Interviewer: What is the target, and where does the binder sit?

Designer: It is a deazaflavin-dependent nitroreductase from Mycobacteriales. The site spans helices, strands and loops, mixing aromatic and aliphatic side chains with charged ones. The binder is a 65-residue helical miniprotein. Every structure and binding effect here is computed, not measured.

Interviewer: The target sequence is: MSEFEATTGQHDITDYDDPDAPWNQAWDEDAGIAGWNDDVIKEFRENSGKVGGAYAGGDLILLTTTGAKSGKRHTTPLGPLYRGETMYVSSFVEDKYPDWWHNIKANPQVTVELRDKTYRATGRVLEGAEYDEFAAWVLAENPLLADFQSKIDRPMPLVVLTLDGEVGAAPAE

The starting binder is: MTKKEVRKQFKKIYYQAYRGGFAISEGVLKPLAKFAREAPEILKELEDSDSAFGEIVLEFYEKNQ

Predicted complex (target, then binder):
Amino acid sequence: MSEFEATTGQHDITDYDDPDAPWNQAWDEDAGIAGWNDDVIKEFRENSGKVGGAYAGGDLILLTTTGAKSGKRHTTPLGPLYRGETMYVSSFVEDKYPDWWHNIKANPQVTVELRDKTYRATGRVLEGAEYDEFAAWVLAENPLLADFQSKIDRPMPLVVLTLDGEVGAAPAE
Amino acid sequence: MTKKEVRKQFKKIYYQAYRGGFAISEGVLKPLAKFAREAPEILKELEDSDSAFGEIVLEFYEKNQ
């Protein structure tokens, strides 16, 4: 379990009262979120993976995937989770799977930034019997994900991330 | 922080967690609950939202008052 400290006020540059902003739509609207992630990404990269406020004291990663249709790179901050040494990620998005899930299915070769290092990585979208086994473990050990899964019909996404080697080193193959 | 700033910070963290998967731990829920305490109109907005993540935030807030 990661610990987070609440110190967030210094990084809010968004006009809260803009009626067209995504946060002034319904609570379950998600349009325009990419700009908010840009602030987190900037802080992450400027501070060796440390982001203040809600994310202080815990790990974040930056996950960069290749767009399944566009071929463009997309970077998203995520909270990594662990089963022993195995890093995995999930999502609280309830009405669809996130773009990075689709992108990883199409191209498993990803980049993970963690703390002050950047890694080549392989993402594996869990499916079938492997999903069932891993999900049973998650539901037994992670009360928040268990609670979330109980509230939605769609199976929560589970993606294992394997760090293959630090960028700039010879590829392990 | 002013109440307006509190609400802005709440929404930023809430939507990042909702879209990015950030809210996989109590570390994200703690600051959301703190900001909801500081600007209680947020609680009504969460109650009205009809979202699974919103329910999780409210449940955490109620348990940790």
């Amino acid at each position: 379990m990661s610990e987070f400290e609440a110190t967030t006020g210094q990084h809010d540059i968004t006009d809260y009262d803009d009626p067209d902003a995504p946060w002034n739509q319904a609570w379950d609207e998600d349009a325009g979120i990419a700009g908010w992630n840009d602030d987190v990404i900037k802080e992450f990269r400027e501070n060796s993976g440390k982001v203040g406020g809600a994310y202080a004291g815990g790990d974040l990663i930056l996950l960069t995937t290749t767009g399944a249709k566009s071929g463009k790179r997309h970077t998203t901050p995520l909270g990594p989770l662990y089963r022993g040494e195995t890093m995995y990620v999930s999502s609280f998005v309830e009405d669809k799977y996130p773009d990075w899930w689709h992108n990883i299915k199409a191209n498993p070769q990803v980049t993970v930034e963690l703390r002050d290092k950047t890694y080549r990585a392989t993402g594996r979208v869990l499916e079938g019997a492997e999903y069932d086994e891993f999900a049973a473990w998650v539901l037994a050990e992670n009360p928040l994900l268990a609670d979330f899964q109980s509230k939605i019909d769609r199976p929560m996404p589970l993606v294992v991330l394997t760090l293959d080697g630090e960028v700039g080193a010879a590829p392990a193959e | 922080m002013t109440k307006k700033e509190v609400r802005k910070q709440f929404k930023k963290i809430y939507y990042q967690a909702y879209r990015g998967g950030f809210a996989i731990s109590e570390g994200v829920l703690k600051p959301l609950a703190k900001f909801a305490r500081e600007a209680p109109e947020i609680l009504k907005e969460l109650e009205d939202s009809d979202s699974a993540f919103g329910e999780i935030v409210l449940e955490f807030y109620e348990k940790n008052q």

What do Tyr18→Glu and Ser49→Arg do?

Designer: The binder's Tyr18, in helix 1, hydrogen-bonds backbone to backbone with target Val93, and Ser49, in helix 3, rests against target Trp27. Predicted affinity rises, so both mutations are kept. Both contacts persist: a backbone bond needs no aromatic ring, and arginine may suit the face of tryptophan better than serine does. Neither mutation can be credited alone.

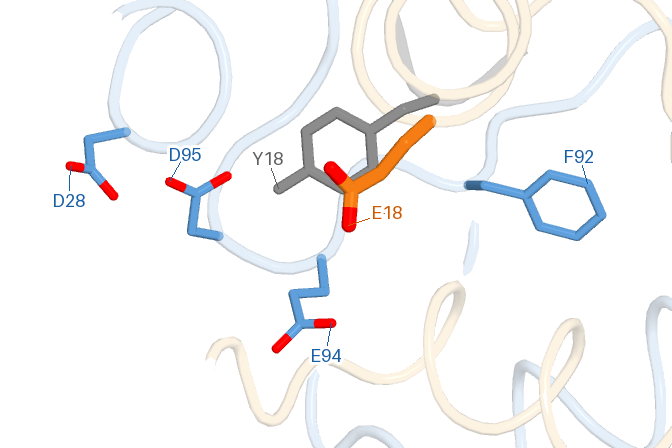
Tyr18→Glu, with the old side chain gray, the new one orange, and target Asp28, Phe92, Glu94 and Asp95 blue. Throughout, dashed lines are the polar contacts of just the one model drawn; the text follows the consensus of the predictions, so the two can differ.

Interviewer: What about Tyr15→Phe with Ala52→Tyr?

Designer: Tyr15, in helix 1, touches target Glu29 and Ile33. Ala52, in helix 4, lies against target Phe148 and Lys151, with a backbone hydrogen bond to Glu94. This mutant comes out far behind in the prediction, with no reliable placement. Tyrosine may be too bulky at position 52, though the hydroxyl lost at 15 could also matter.

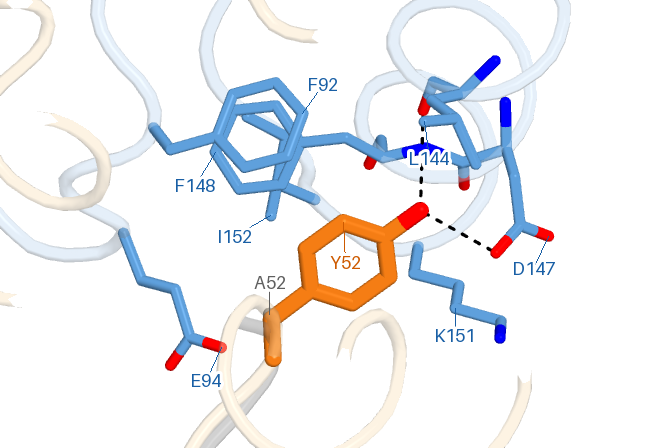
Ala52→Tyr among target Phe92, Glu94, Phe148 and Lys151.

Interviewer: And Leu46→Ala with Arg49→Glu?

Designer: Both helix 3 residues lean on target Trp27. Predicted binding is much weaker, and no dependable pose emerges. Shortening the leucine and reversing the arginine's charge probably undermine the packing around that ring.

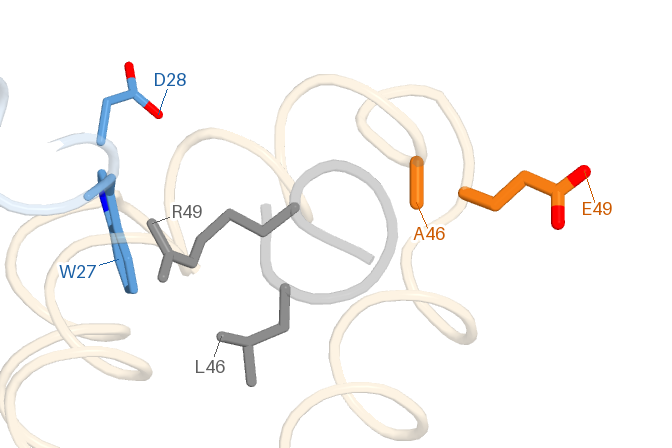
Leu46→Ala and Arg49→Glu, overlaid on the earlier pose, beside target Trp27 and Asp28.

Interviewer: How do Arg19→Met and Ala52→Leu fare?

Designer: Arg19, in helix 1, forms a salt bridge with target Asp95, though it is also near Lys96. Ala52 adjoins target Phe148 and Lys151. Predicted affinity falls sharply. Met19 only grazes target Ser91 and Val93, while Leu52 keeps alanine's contacts and adds packing against target Glu94. The binder shifts, and its Gln16 loses a hydrogen bond to target Tyr55. The missing salt bridge or the bulk at 52 could be responsible.

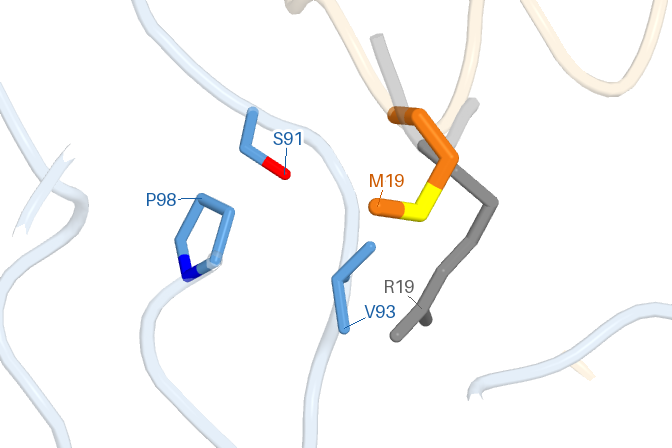
Arg19→Met near target Ser91, Val93 and Pro98, with the old binder overlaid on the new pose.

Interviewer: What happens with Lys8→Tyr and Tyr14→Trp?

Designer: In helix 1, Lys8 touches target Tyr16 and Trp23, and Tyr14 touches target Trp27. Predicted binding is weaker. Tyr8 meets target Pro22 and Trp23, but Trp14 finds no lasting partner, and the shifted binder's Leu46 leaves target Trp27. Poorer coverage of that tryptophan is a plausible cause.

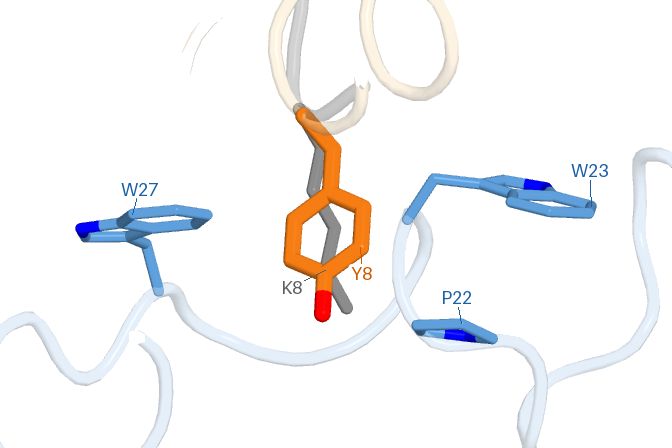
Lys8→Tyr in the new pose, near target Pro22, Trp23 and Trp27.

Interviewer: And Lys11→Glu with Gly20→Pro?

Designer: Also in helix 1, Lys11 lies against target Trp23 and Trp27, while Gly20 skims target Ile33, Thr76 and Leu78. The prediction puts this mutant far behind and leaves its position uncertain. Proline can distort a helix, and glutamate suits aromatic faces less well than lysine, so either may contribute.

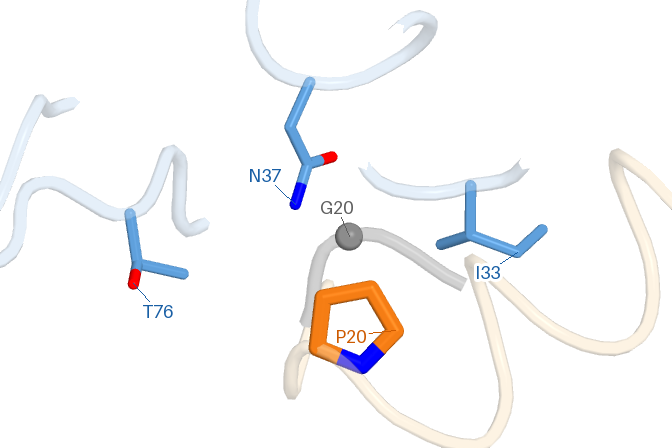
Gly20→Pro beside target Ile33, Asn37 and Thr76.

Interviewer: What about Ala23→Val and Glu45→Arg?

Designer: Ala23, in the loop after helix 1, has no consistent contact, and Glu45, in helix 3, brushes target Trp27. Predicted affinity falls. Val23 reaches target Ser90, and Arg45 grazes target Trp23 and Asn24. As the binder moves, its Phe22 leaves target Leu78 and its Leu46 leaves target Trp27, which may outweigh the gains.

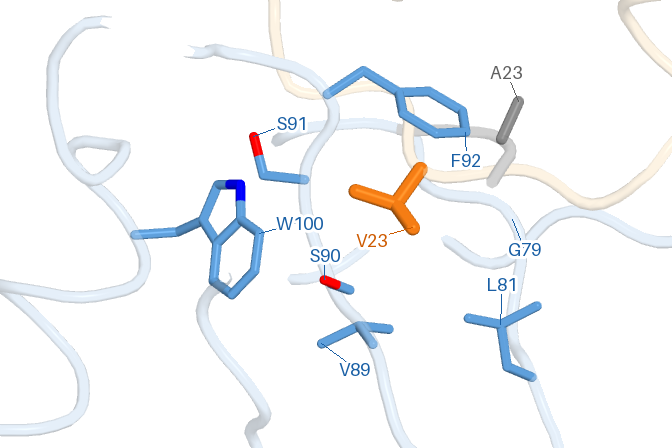
Ala23→Val in the new pose, among target Gly79, Leu81, Ser90 and Phe92.

Interviewer: What do Ile24→Asn and Ser25→Met do?

Designer: In that same loop, Ile24 nestles among target Leu81, Ser90, Phe92 and Leu145, while Ser25 just reaches target Leu144. The mutant comes out ahead in the prediction and becomes the best design so far. Asn24 only brushes target Ala54 and Met25 has no stable partner, so their own contacts don't explain it. The binder does shift: its Phe22 leaves target Pro77 and Leu78, while its Glu18 gains backbone hydrogen bonds to target Ser91 and Phe92 and packs against the latter. That reseating may be the benefit.

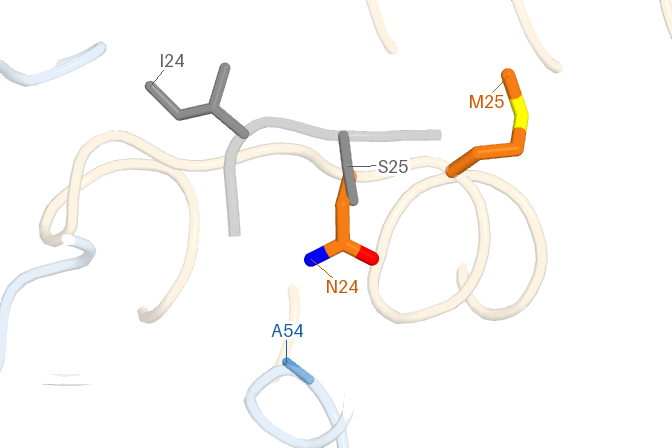
Ile24→Asn and Ser25→Met with target Ala54, the old binder overlaid on the new pose.

Interviewer: How about Phe10→Lys with Leu29→Tyr?

Designer: Phe10, in helix 1, contacts target Trp27, and Leu29, in helix 2, contacts target Leu144. Predicted binding is far weaker, without a trustworthy pose. Both contacts are hydrophobic, and a charge or a larger, more polar ring could disturb them or the binder's own fold.

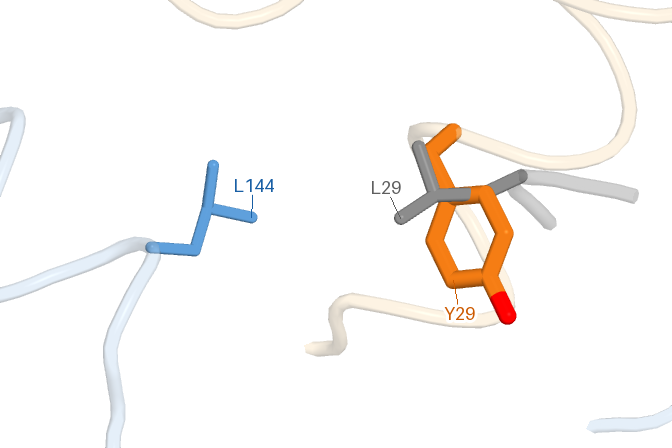
Leu29→Tyr beside target Leu144.

Interviewer: And Ile13→Tyr?

Designer: Ile13, in helix 1, sits against target Ala54. Predicted binding is stronger, and the mutation is carried forward. Tyr13 touches both Ala54 and Tyr55 on the target, probably because its ring reaches farther. With the accompanying shift, binder Lys12 forms a salt bridge with target Asp39, and binder Gln16 hydrogen-bonds to target Asn37 and the Trp36 backbone. These gains apparently outweigh losses such as binder Leu29 leaving target Leu144.

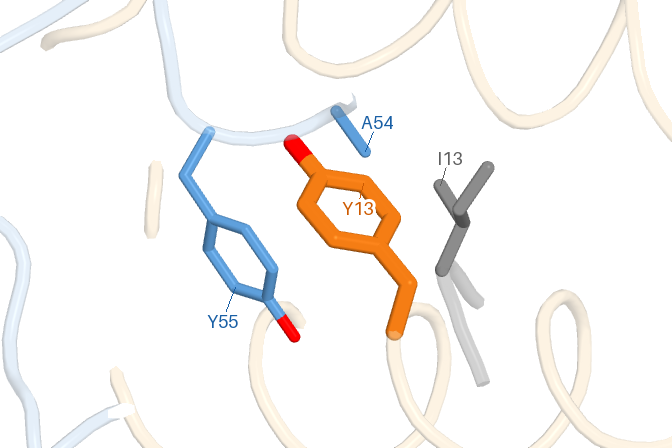
Ile13→Tyr beside target Ala54 and Tyr55.

Interviewer: What does Gly20→Gln do?

Designer: Gly20, late in helix 1, now shares a backbone hydrogen bond with target Gly79. Predicted affinity falls steeply. Gln20 keeps that bond, hydrogen-bonds to target Asn37 and Tyr55, and touches Pro77. But the binder moves, breaking the Lys12 salt bridge and the links from its Lys11 and Gln16 to target Trp36. A side chain here seems to push helix 1 out of its seat.

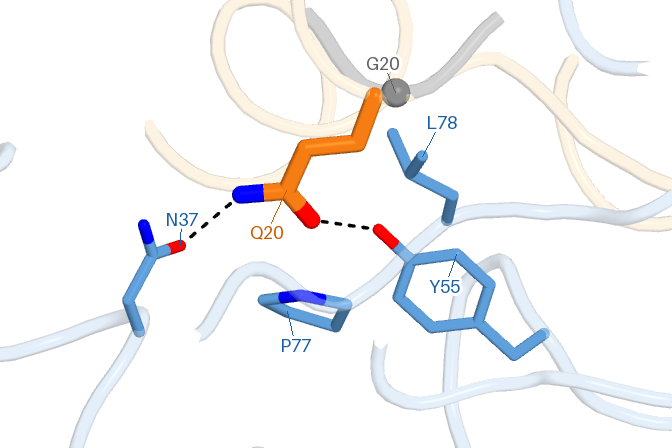
Gly20→Gln among target Asn37, Tyr55, Pro77 and Leu78.

Interviewer: What if Arg19→Lys accompanies Gly20→Gln?

Designer: Arg19 now makes backbone hydrogen bonds to target Ser91 and Trp100 and touches Val93, while Gly20 bonds to target Gly79. The pair lands far behind the best design so far in the prediction. Lys19 retains only the Val93 contact. Gln20 again bonds to target Asn37 and Tyr55, while binder Gln16 loses target Asn37 and its bond to Trp36, suggesting that the glutamines compete.

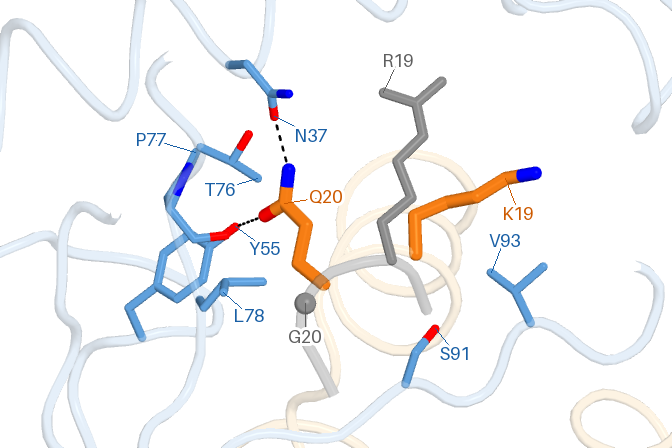
Arg19→Lys and Gly20→Gln with target Asn37, Tyr55, Pro77, Ser91 and Val93.

Interviewer: How do Ala23→Pro and Tyr61→Phe fare?

Designer: Ala23 now tucks against target Leu81, Phe92 and Leu145, with a backbone hydrogen bond to Asn142. Tyr61, in helix 4, has no regular target contact. Predicted binding is weaker. Phe61 likewise finds no partner, while Pro23 moves over to target Tyr55, Gly58 and Asp59. Leaving the hydrophobic patch is the likelier cost, though this pair cannot separate the effects.

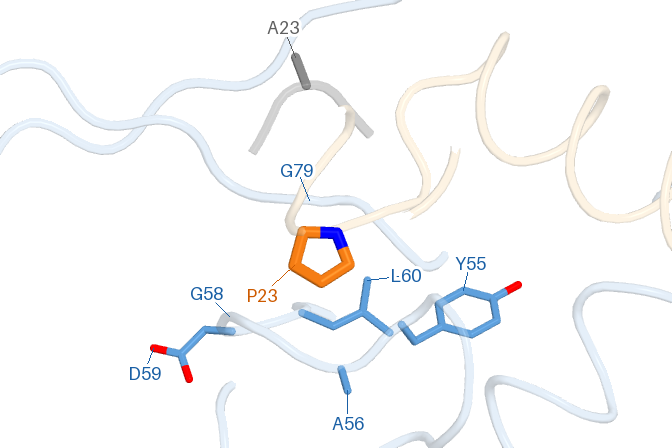
Ala23→Pro in the new pose, near target Tyr55, Gly58, Asp59 and Leu60.

Interviewer: And Gly20→Gln with Glu45→Asp?

Designer: Gly20 bonds to target Gly79, and Glu45 now both touches and hydrogen-bonds to target Trp27. There is a large fall in predicted affinity. The shorter Asp45 meets target Trp23 instead. Gln20 contacts target Asn37, Pro77 and Leu78, and the shifted helix 1 again loses links to target Trp36 and Asp39. Since Gly20→Gln does that alone, aspartate's share is unclear.

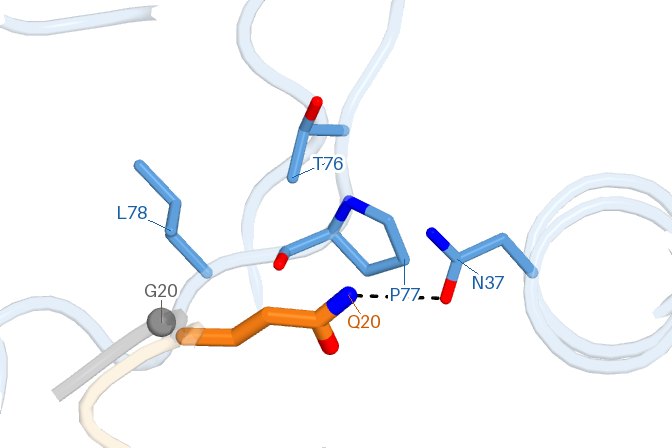
Gly20→Gln beside target Asn37, Thr76, Pro77 and Leu78.

Interviewer: What about Lys8→His with Ala23→Glu?

Designer: Lys8 now lacks a steady partner, while Ala23 occupies the patch of target Leu81, Phe92 and Leu145. This mutant comes out far behind in the prediction. His8 gains target Trp23 and Trp36, but the pose changes, and Glu23 lies against target Tyr82, close to the negative Asp59. Charge repulsion and lost hydrophobic packing are plausible reasons.

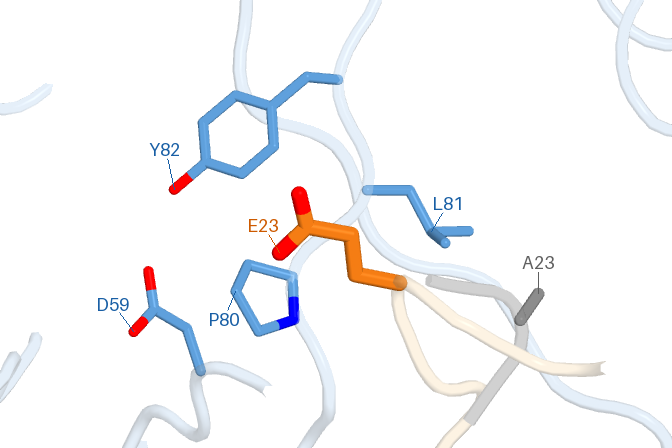
Ala23→Glu in the new pose, near target Asp59, Pro80, Leu81 and Tyr82.

Interviewer: And Ala23→Pro by itself?

Designer: Ala23 has that same patch and its backbone bond to target Asn142. Predicted affinity falls, so proline is unfavorable even without Tyr61→Phe. Pro23 sits instead against target Tyr55, Gly58, Asp59 and Leu60, and binder Lys12 loses its salt bridge. Proline's rigid ring and missing amide hydrogen probably redirect the loop.

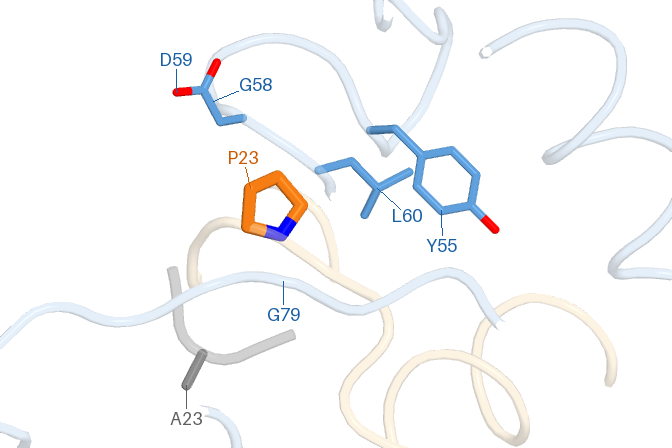
Ala23→Pro in the new pose, with target Tyr55, Gly58, Asp59, Leu60 and Gly79.

Interviewer: Which design is best overall?

Designer: The one carrying Ile13→Tyr, Tyr18→Glu, Ile24→Asn, Ser25→Met and Ser49→Arg. Its predicted binding is far stronger than the starting binder's, and its interface is modelled with confidence.

Its sequence is: MTKKEVRKQFKKYYYQAERGGFANMEGVLKPLAKFAREAPEILKELEDRDSAFGEIVLEFYEKNQ

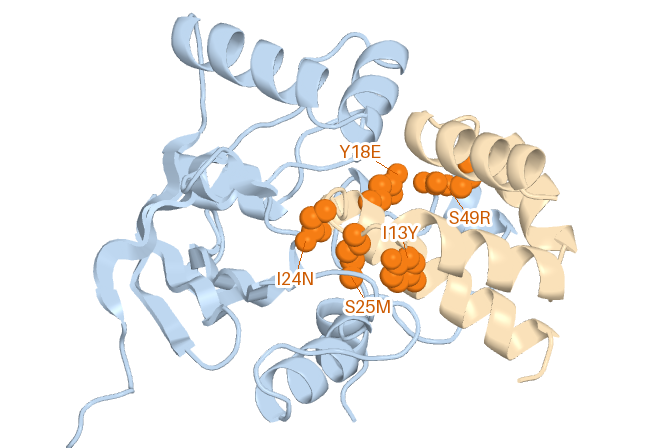
The final complex, with the target pale blue, the binder pale orange and the changed side chains as orange spheres.

Interviewer: So what does this target want from a binder?

Designer: The predictions favor surrounding target Trp27 with aromatic rings and long side chains, here the binder's Phe10, Lys11, Tyr15, Glu45 and Arg49. Along helix 1, they favor a positive residue at 12 for target Asp39, tyrosine at 13 for target Ala54 and Tyr55, and a hydrogen-bonding amide at 16. Binder positions 18 to 20 anchor through their backbone, with glycine preferred at 20.

In the binder's loop, the favored arrangement has Phe22 and Met25 against target Tyr55 and Leu60, a small Ala23 in the hydrophobic patch, and Asn24 bonded to the backbone of target Asp59 and Pro80. On helix 4, nonpolar Ala52, Phe53 and Ile56 cover target Phe92 and Phe148, and Glu59 pairs with target Lys151.

The clearest things to avoid are glutamine at 20 and proline at 23. Paired mutations also argue, less directly, against bulk at 52, valine or glutamate at 23, and thinning the packing around target Trp27. In these predictions, a side chain that gains contacts can still cost more by unseating its neighbors.